The nanobody covered a patch of the target, a DUF1491 domain-containing protein from Hyphomicrobiales, made up of one face of a helix, the acidic loop after it and a neighboring proline-containing stretch. Every structure here was modelled, and whether a mutation strengthened, weakened or maintained binding was decided by calculation, not measurement.

Target: MRLKAGIWVSAYLRRCAVEGAYATLRRRGAEEAGAIFVVIDCLDGRQALFGPAPQSEISDDGIDRLWTRMHAEDWLDGLAVSTRLQREMAFDPDIWIVDVEDRAGRNFLDLAPGA

Starting nanobody: QVQLVESGGGSVQPGESLRLSCQASGRTLSDMYMAWYRQAPGKQRELVARIRINGYASYGDSAWGRFTISRDNTRNTVYLQMTSLNVEDTAVYYCNGLVGLTDLGNDFEDYWGRGTQVTVSS

Numbering is sequential along each chain, not by an antibody scheme. At the start, nanobody Tyr33, Arg50, Arg52 and Leu98 surrounded target Phe91, while CDR3 lay against target Arg87. Each mutant was built from and compared with the reference, the best design up to that point.

## Mutant 1: positions 34, 50 and 103

This mutant had isoleucine in place of Met34, tryptophan in place of Arg50 and glutamate in place of Asp103. Arg50 had packed against target Phe91, hydrogen-bonded to its backbone and formed salt bridges with Asp92 and Asp94; the other two only grazed the target. Computed binding went down sharply, and no reliable pose emerged. Losing the salt bridges was a plausible cause.

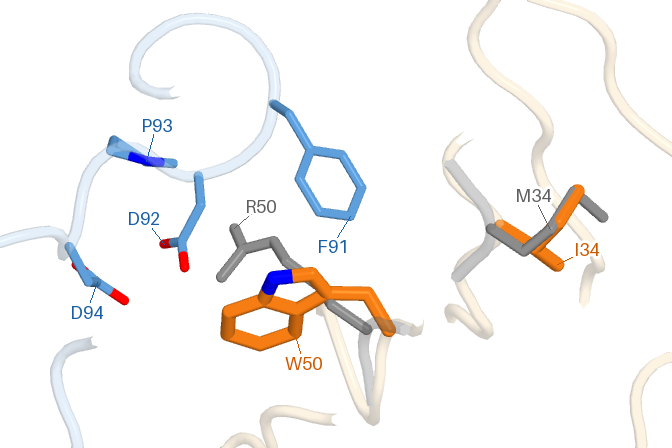
Tryptophan in place of Arg50 and isoleucine in place of Met34 (old side chains gray, new orange), near target Phe91, Asp92 and Asp94 (blue). The close-ups each come from a single predicted structure, whose polar contacts are dashed; the text follows the consensus of the predictions, so the two can differ.

## Mutant 2: positions 51, 52 and 104

Leucine went in place of Ile51, isoleucine in place of Arg52 and phenylalanine in place of Leu104. Only Arg52 had substantial contacts, resting on target Phe37 and Phe91 and pairing with Glu88 and Asp92. Predicted affinity fell. Ile52 kept just Phe91, and nanobody Tyr56 left target Pro54. The missing positive charge probably contributed.

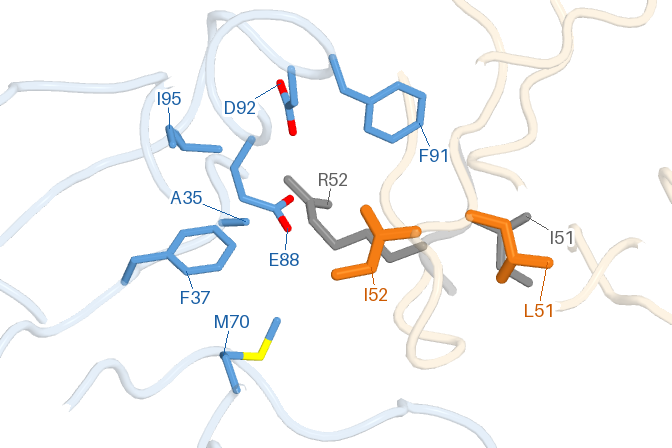
Isoleucine in place of Arg52 and leucine in place of Ile51, near target Glu88, Phe91 and Asp92.

## Mutant 3: position 54

The single mutation was leucine in place of CDR2's Asn54, which had hydrogen-bonded to the backbone of target Pro52 and touched Pro54. It was strongly disfavored by the calculation, and the complex could not be modelled confidently. Leucine is similar in size but lacks the amide, suggesting that the hydrogen bond mattered.

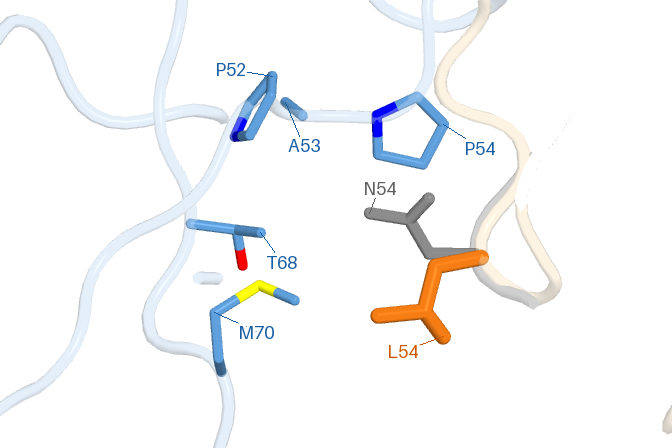
Leucine in place of Asn54, beside target Pro52 and Pro54.

## Mutant 4: position 55

Isoleucine went in place of Gly55, which had only brushed target Pro54. Predicted affinity fell steeply, leaving no trustworthy pose. So slight a contact did not explain this; CDR2 may have needed glycine's small size or backbone freedom.

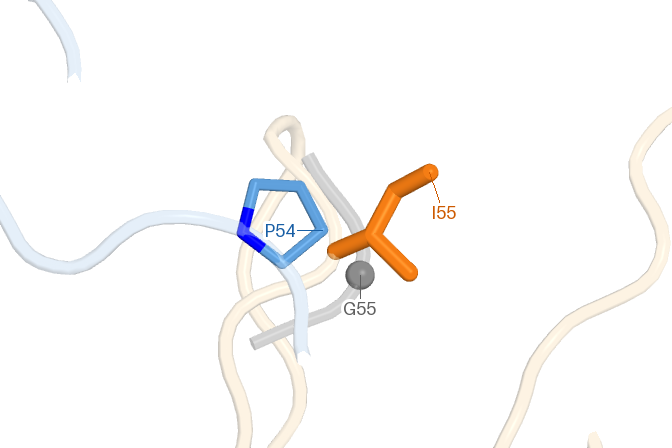
Isoleucine in place of Gly55, near target Pro54.

## Mutant 5: position 50

Here aspartate stood in place of Arg50, the partner of target Asp92 and Asp94. Computed binding went far down, with no convincing placement of the nanobody. The mutation likely turned attraction to the acidic loop into repulsion.

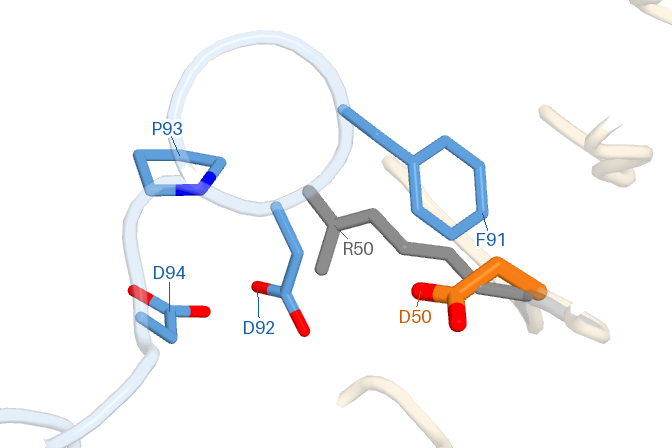
Aspartate in place of Arg50, near target Asp92 and Asp94.

## Mutant 6: position 58

Arginine went in place of Ser58, a CDR2 residue in marginal contact with target Asp92. The calculation strongly disfavored it and gave no dependable pose. A nearby acid did not guarantee a benefit; perhaps the long side chain crowded the existing arginines.

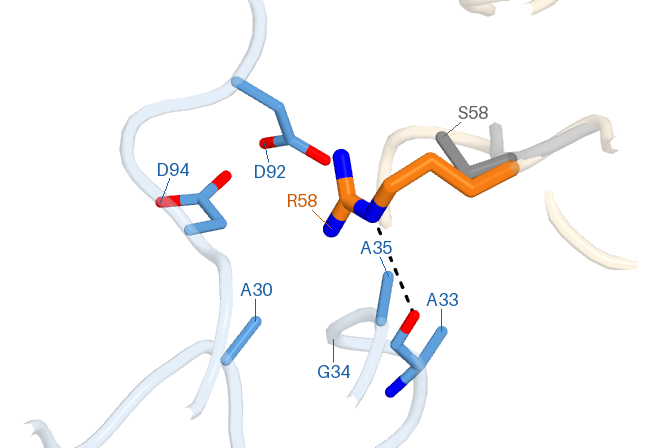
Arginine in place of Ser58, near target Asp92 and Asp94.

## Mutant 7: positions 32 and 108

This mutant carried phenylalanine in place of Met32 in CDR1 and leucine in place of Phe108 in CDR3. Met32 had no lasting target contact, while Phe108 lay on target Arg87 and Ala90. Predicted affinity rose, and both mutations entered the reference. Phe32 also made no lasting contact and Leu108 packed only against Arg87, so the contacts did not explain the gain.

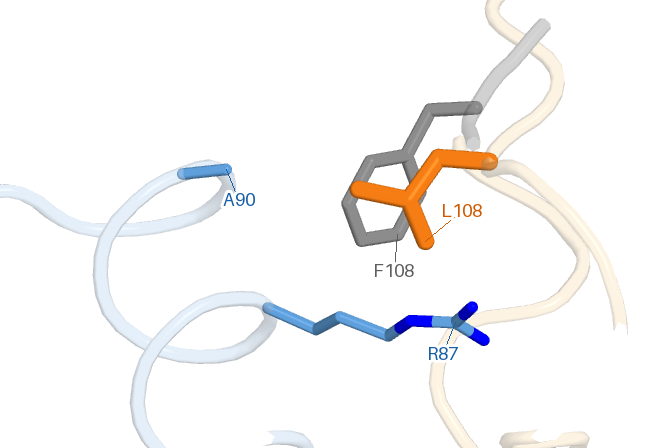
Leucine in place of Phe108, beside target Arg87 and Ala90.

## Mutant 8: positions 57, 100 and 106

Tyrosine went in place of Ala57, and proline in place of both Gly100 and Asn106. All three had made backbone hydrogen bonds, Ala57 to target Gln55 and the others to target Arg87. Computed binding went up, making this the reference.

Tyr57 kept its bond and added packing against Gln55. The prolines traded their bonds for packing, Pro100 on target Arg87 and Pro106 on target Thr83 and Gln86. Nanobody Leu108 reached target Ala90, while Arg50 lost its bond to the target backbone. Added packing and a stiffer CDR3 may have helped, though no mutation was tested alone.

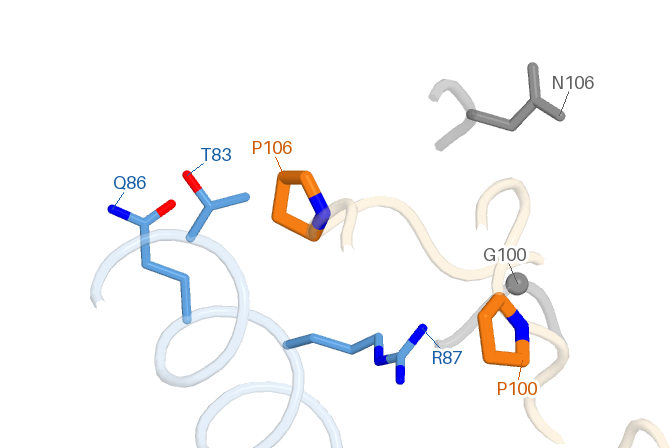
Proline in place of Asn106 and Gly100, near target Thr83, Gln86 and Arg87.

## Mutant 9: positions 105 and 106

The mutations were aspartate in place of Gly105, which had skimmed target Thr83 and Arg87, and lysine in place of Pro106, which had rested on Thr83 and Gln86. Predicted affinity fell. Lys106 gained a hydrogen bond to Gln86 but lost Thr83, and Asp105 stayed peripheral. The glycine-proline pair may have suited the loop's shape better.

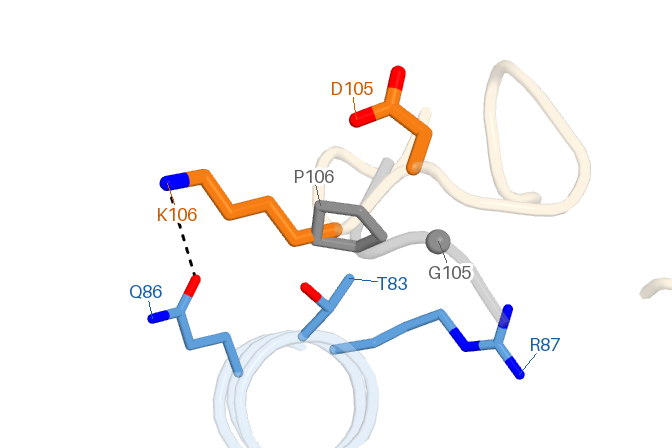
Lysine in place of Pro106 and aspartate in place of Gly105, near target Thr83, Gln86 and Arg87.

## Mutant 10: positions 33 and 105

Leucine went in place of Tyr33, and asparagine in place of the lightly contacting Gly105. Tyr33, in CDR1, had hydrogen-bonded to target Arg87 and Glu88 and packed against Glu88 and Phe91. Computed binding went down heavily. Leu33 retained only Phe91, Asn105 made no stable contact, and nanobody Asp61 approached the like-charged target Glu32. Losing tyrosine's hydrogen bonds was a likely factor.

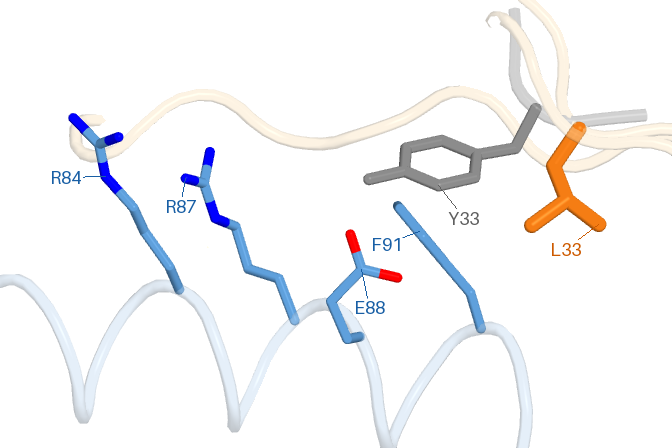
Leucine in place of Tyr33, near target Arg87, Glu88 and Phe91.

## Mutant 11: positions 52 and 56

CDR2 received valine in place of Arg52 and isoleucine in place of Tyr56. The arginine had bridged target Glu88 and Asp92, and the tyrosine had covered target Pro52 and Gln55. The pair was strongly disfavored by the calculation and yielded no credible pose. Short, branched side chains probably could replace neither the charge nor the broad ring.

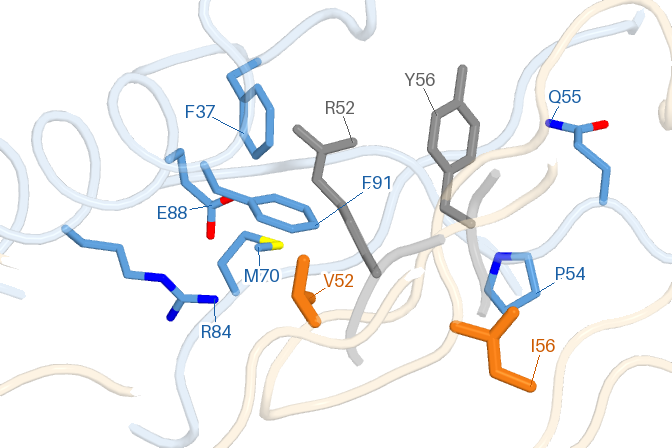
Valine in place of Arg52 and isoleucine in place of Tyr56, near target Gln55, Glu88 and Phe91.

## Mutant 12: positions 52 and 100

Leucine stood in place of the salt-bridging Arg52, and phenylalanine in place of Pro100, which had lain on target Arg87. Predicted affinity fell sharply. Leu52 held only target Phe91. Phe100 touched target Arg87 and Ala90, but nanobody Leu108 lost both, suggesting competition for space on top of the lost salt bridges.

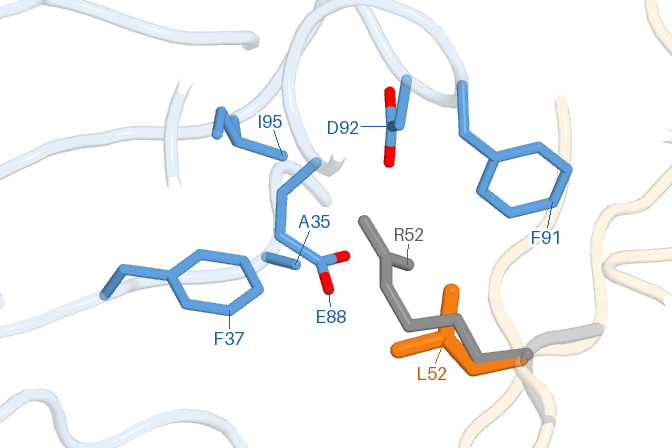
Leucine in place of Arg52, near target Glu88, Phe91 and Asp92.

## Mutant 13: positions 57, 98 and 102

Glutamate went in place of Tyr57, and arginine in place of both Leu98 and Thr102. These had touched target Gln55, Phe91 and, faintly, Arg87, respectively. Computed binding went far down. Glu57 and Arg102 made backbone hydrogen bonds, and nanobody Tyr56 gained a bond to target Arg2, but positions 57 and 98 lost their packing. That loss, or extra positive charge near Arg87, may have been responsible.

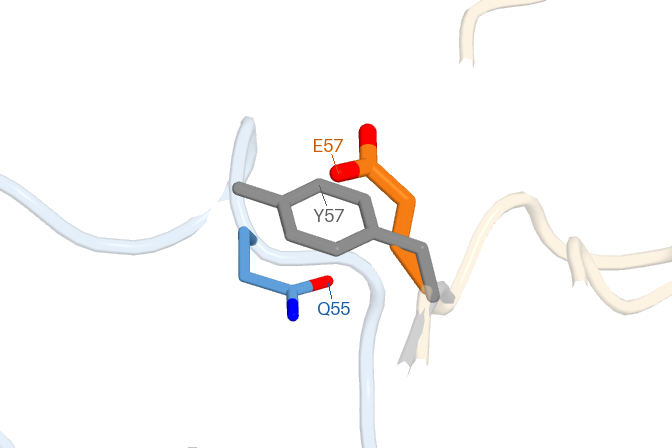
Glutamate in place of Tyr57, beside target Gln55.

## Mutant 14: positions 57, 100 and 104

This mutant had asparagine in place of Tyr57, serine in place of Pro100 and arginine in place of Leu104. The first two had packed against target Gln55 and Arg87, respectively, while Leu104 grazed the helix. The calculation heavily disfavored it, and the pose was uncertain. Polar replacements may have removed useful packing.

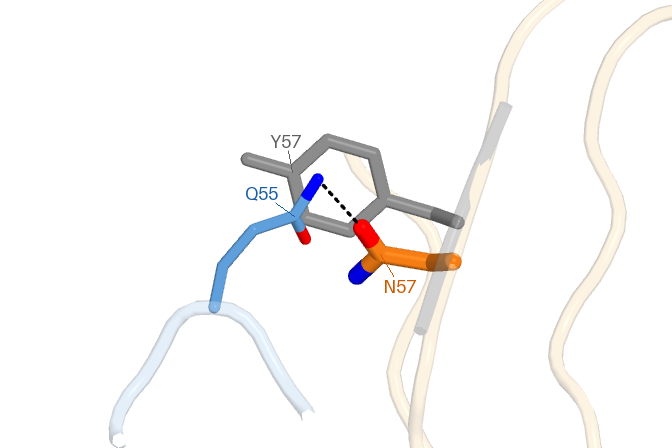
Asparagine in place of Tyr57, near target Gln55.

## Mutant 15: positions 33, 50 and 104

Serine went in place of Tyr33, lysine in place of Arg50 and isoleucine in place of the peripheral Leu104. Tyr33 had bonded to target Arg87 and Glu88, and Arg50 to target Asp92 and Asp94. Predicted affinity fell steeply. Ser33 lost both hydrogen bonds, Lys50 bonded to target Asp92 and the Phe91 backbone but missed Asp94, and Ile104 stayed marginal. Shorter reach at 33 or 50 was a plausible cause.

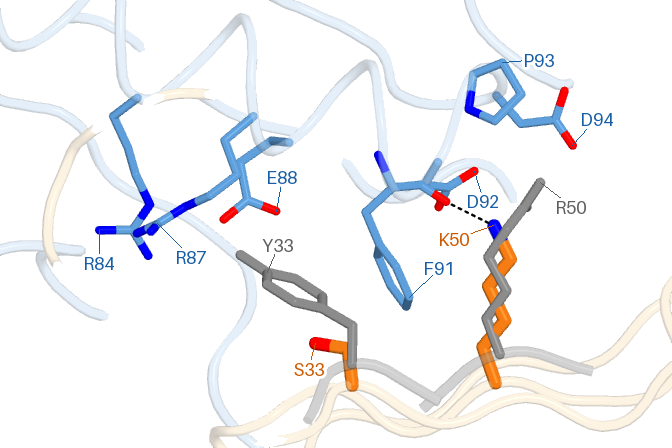
Lysine in place of Arg50 and serine in place of Tyr33, near target Glu88, Phe91 and Asp92.

## Mutant 16: position 108

Phenylalanine, the original residue, went in place of Leu108, which now touched target Arg87, Ala90 and Phe91. Computed binding went up, and the mutation was kept. Phe108 lay on Arg87 and Ala90, nanobody Leu104 settled against target Ala80 and Arg84, and Arg50 regained its bond to the Phe91 backbone, although Arg52 and Pro106 each lost some packing. The ring may have seated this CDR3 better. The result hinted that Phe32 drove the gain in mutant 7, but the loop had changed since.

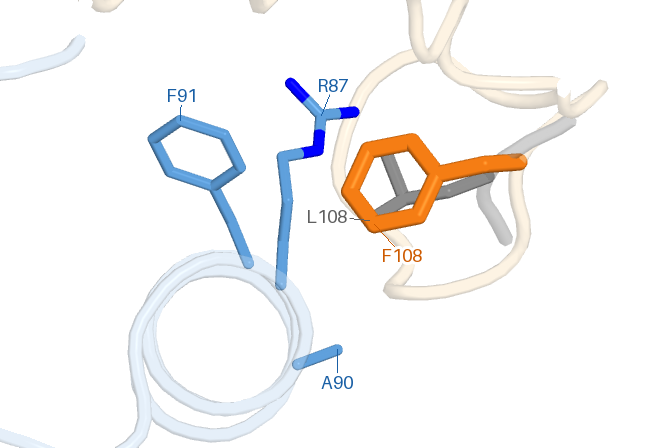
Phenylalanine in place of Leu108, beside target Arg87, Ala90 and Phe91.

## What the predictions favored

Mutant 16 was the best overall, with predicted binding far above the start. It carried Phe32, Tyr57, Pro100 and Pro106.

Final nanobody: QVQLVESGGGSVQPGESLRLSCQASGRTLSDFYMAWYRQAPGKQRELVARIRINGYYSYGDSAWGRFTISRDNTRNTVYLQMTSLNVEDTAVYYCNGLVPLTDLGPDFEDYWGRGTQVTVSS

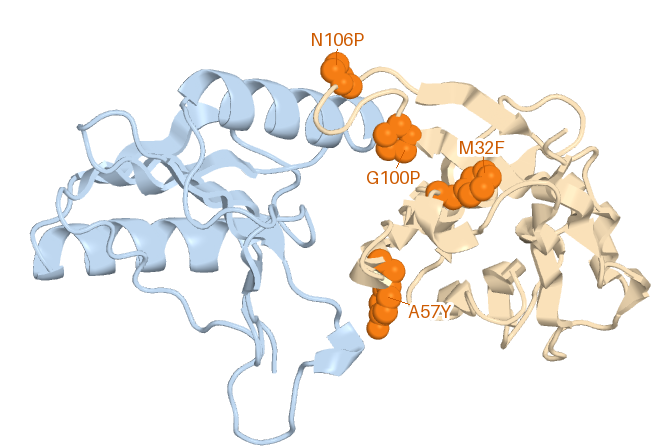
The final complex, with the target pale blue, the nanobody pale orange and side chains differing from the start as orange spheres.

The predictions favored enclosing target Phe91 while satisfying the acids around it: arginines at nanobody positions 50 and 52, a hydrogen-bonding aromatic at 33 and a hydrophobic residue at 98. Against target Pro52 to Gln55, they preferred an amide at nanobody position 54, glycine at 55 and tyrosines at 56 and 57. Along the helix, they favored a CDR3 with Pro100, Gly105, Pro106 and Phe108.

The clearest things to avoid, each tested alone, were an acid at 50, leucine at 54, a bulky residue at 55 and arginine at 58. Aliphatic residues at 52 and smaller ones at 33 were consistently disfavored too, though always alongside other mutations.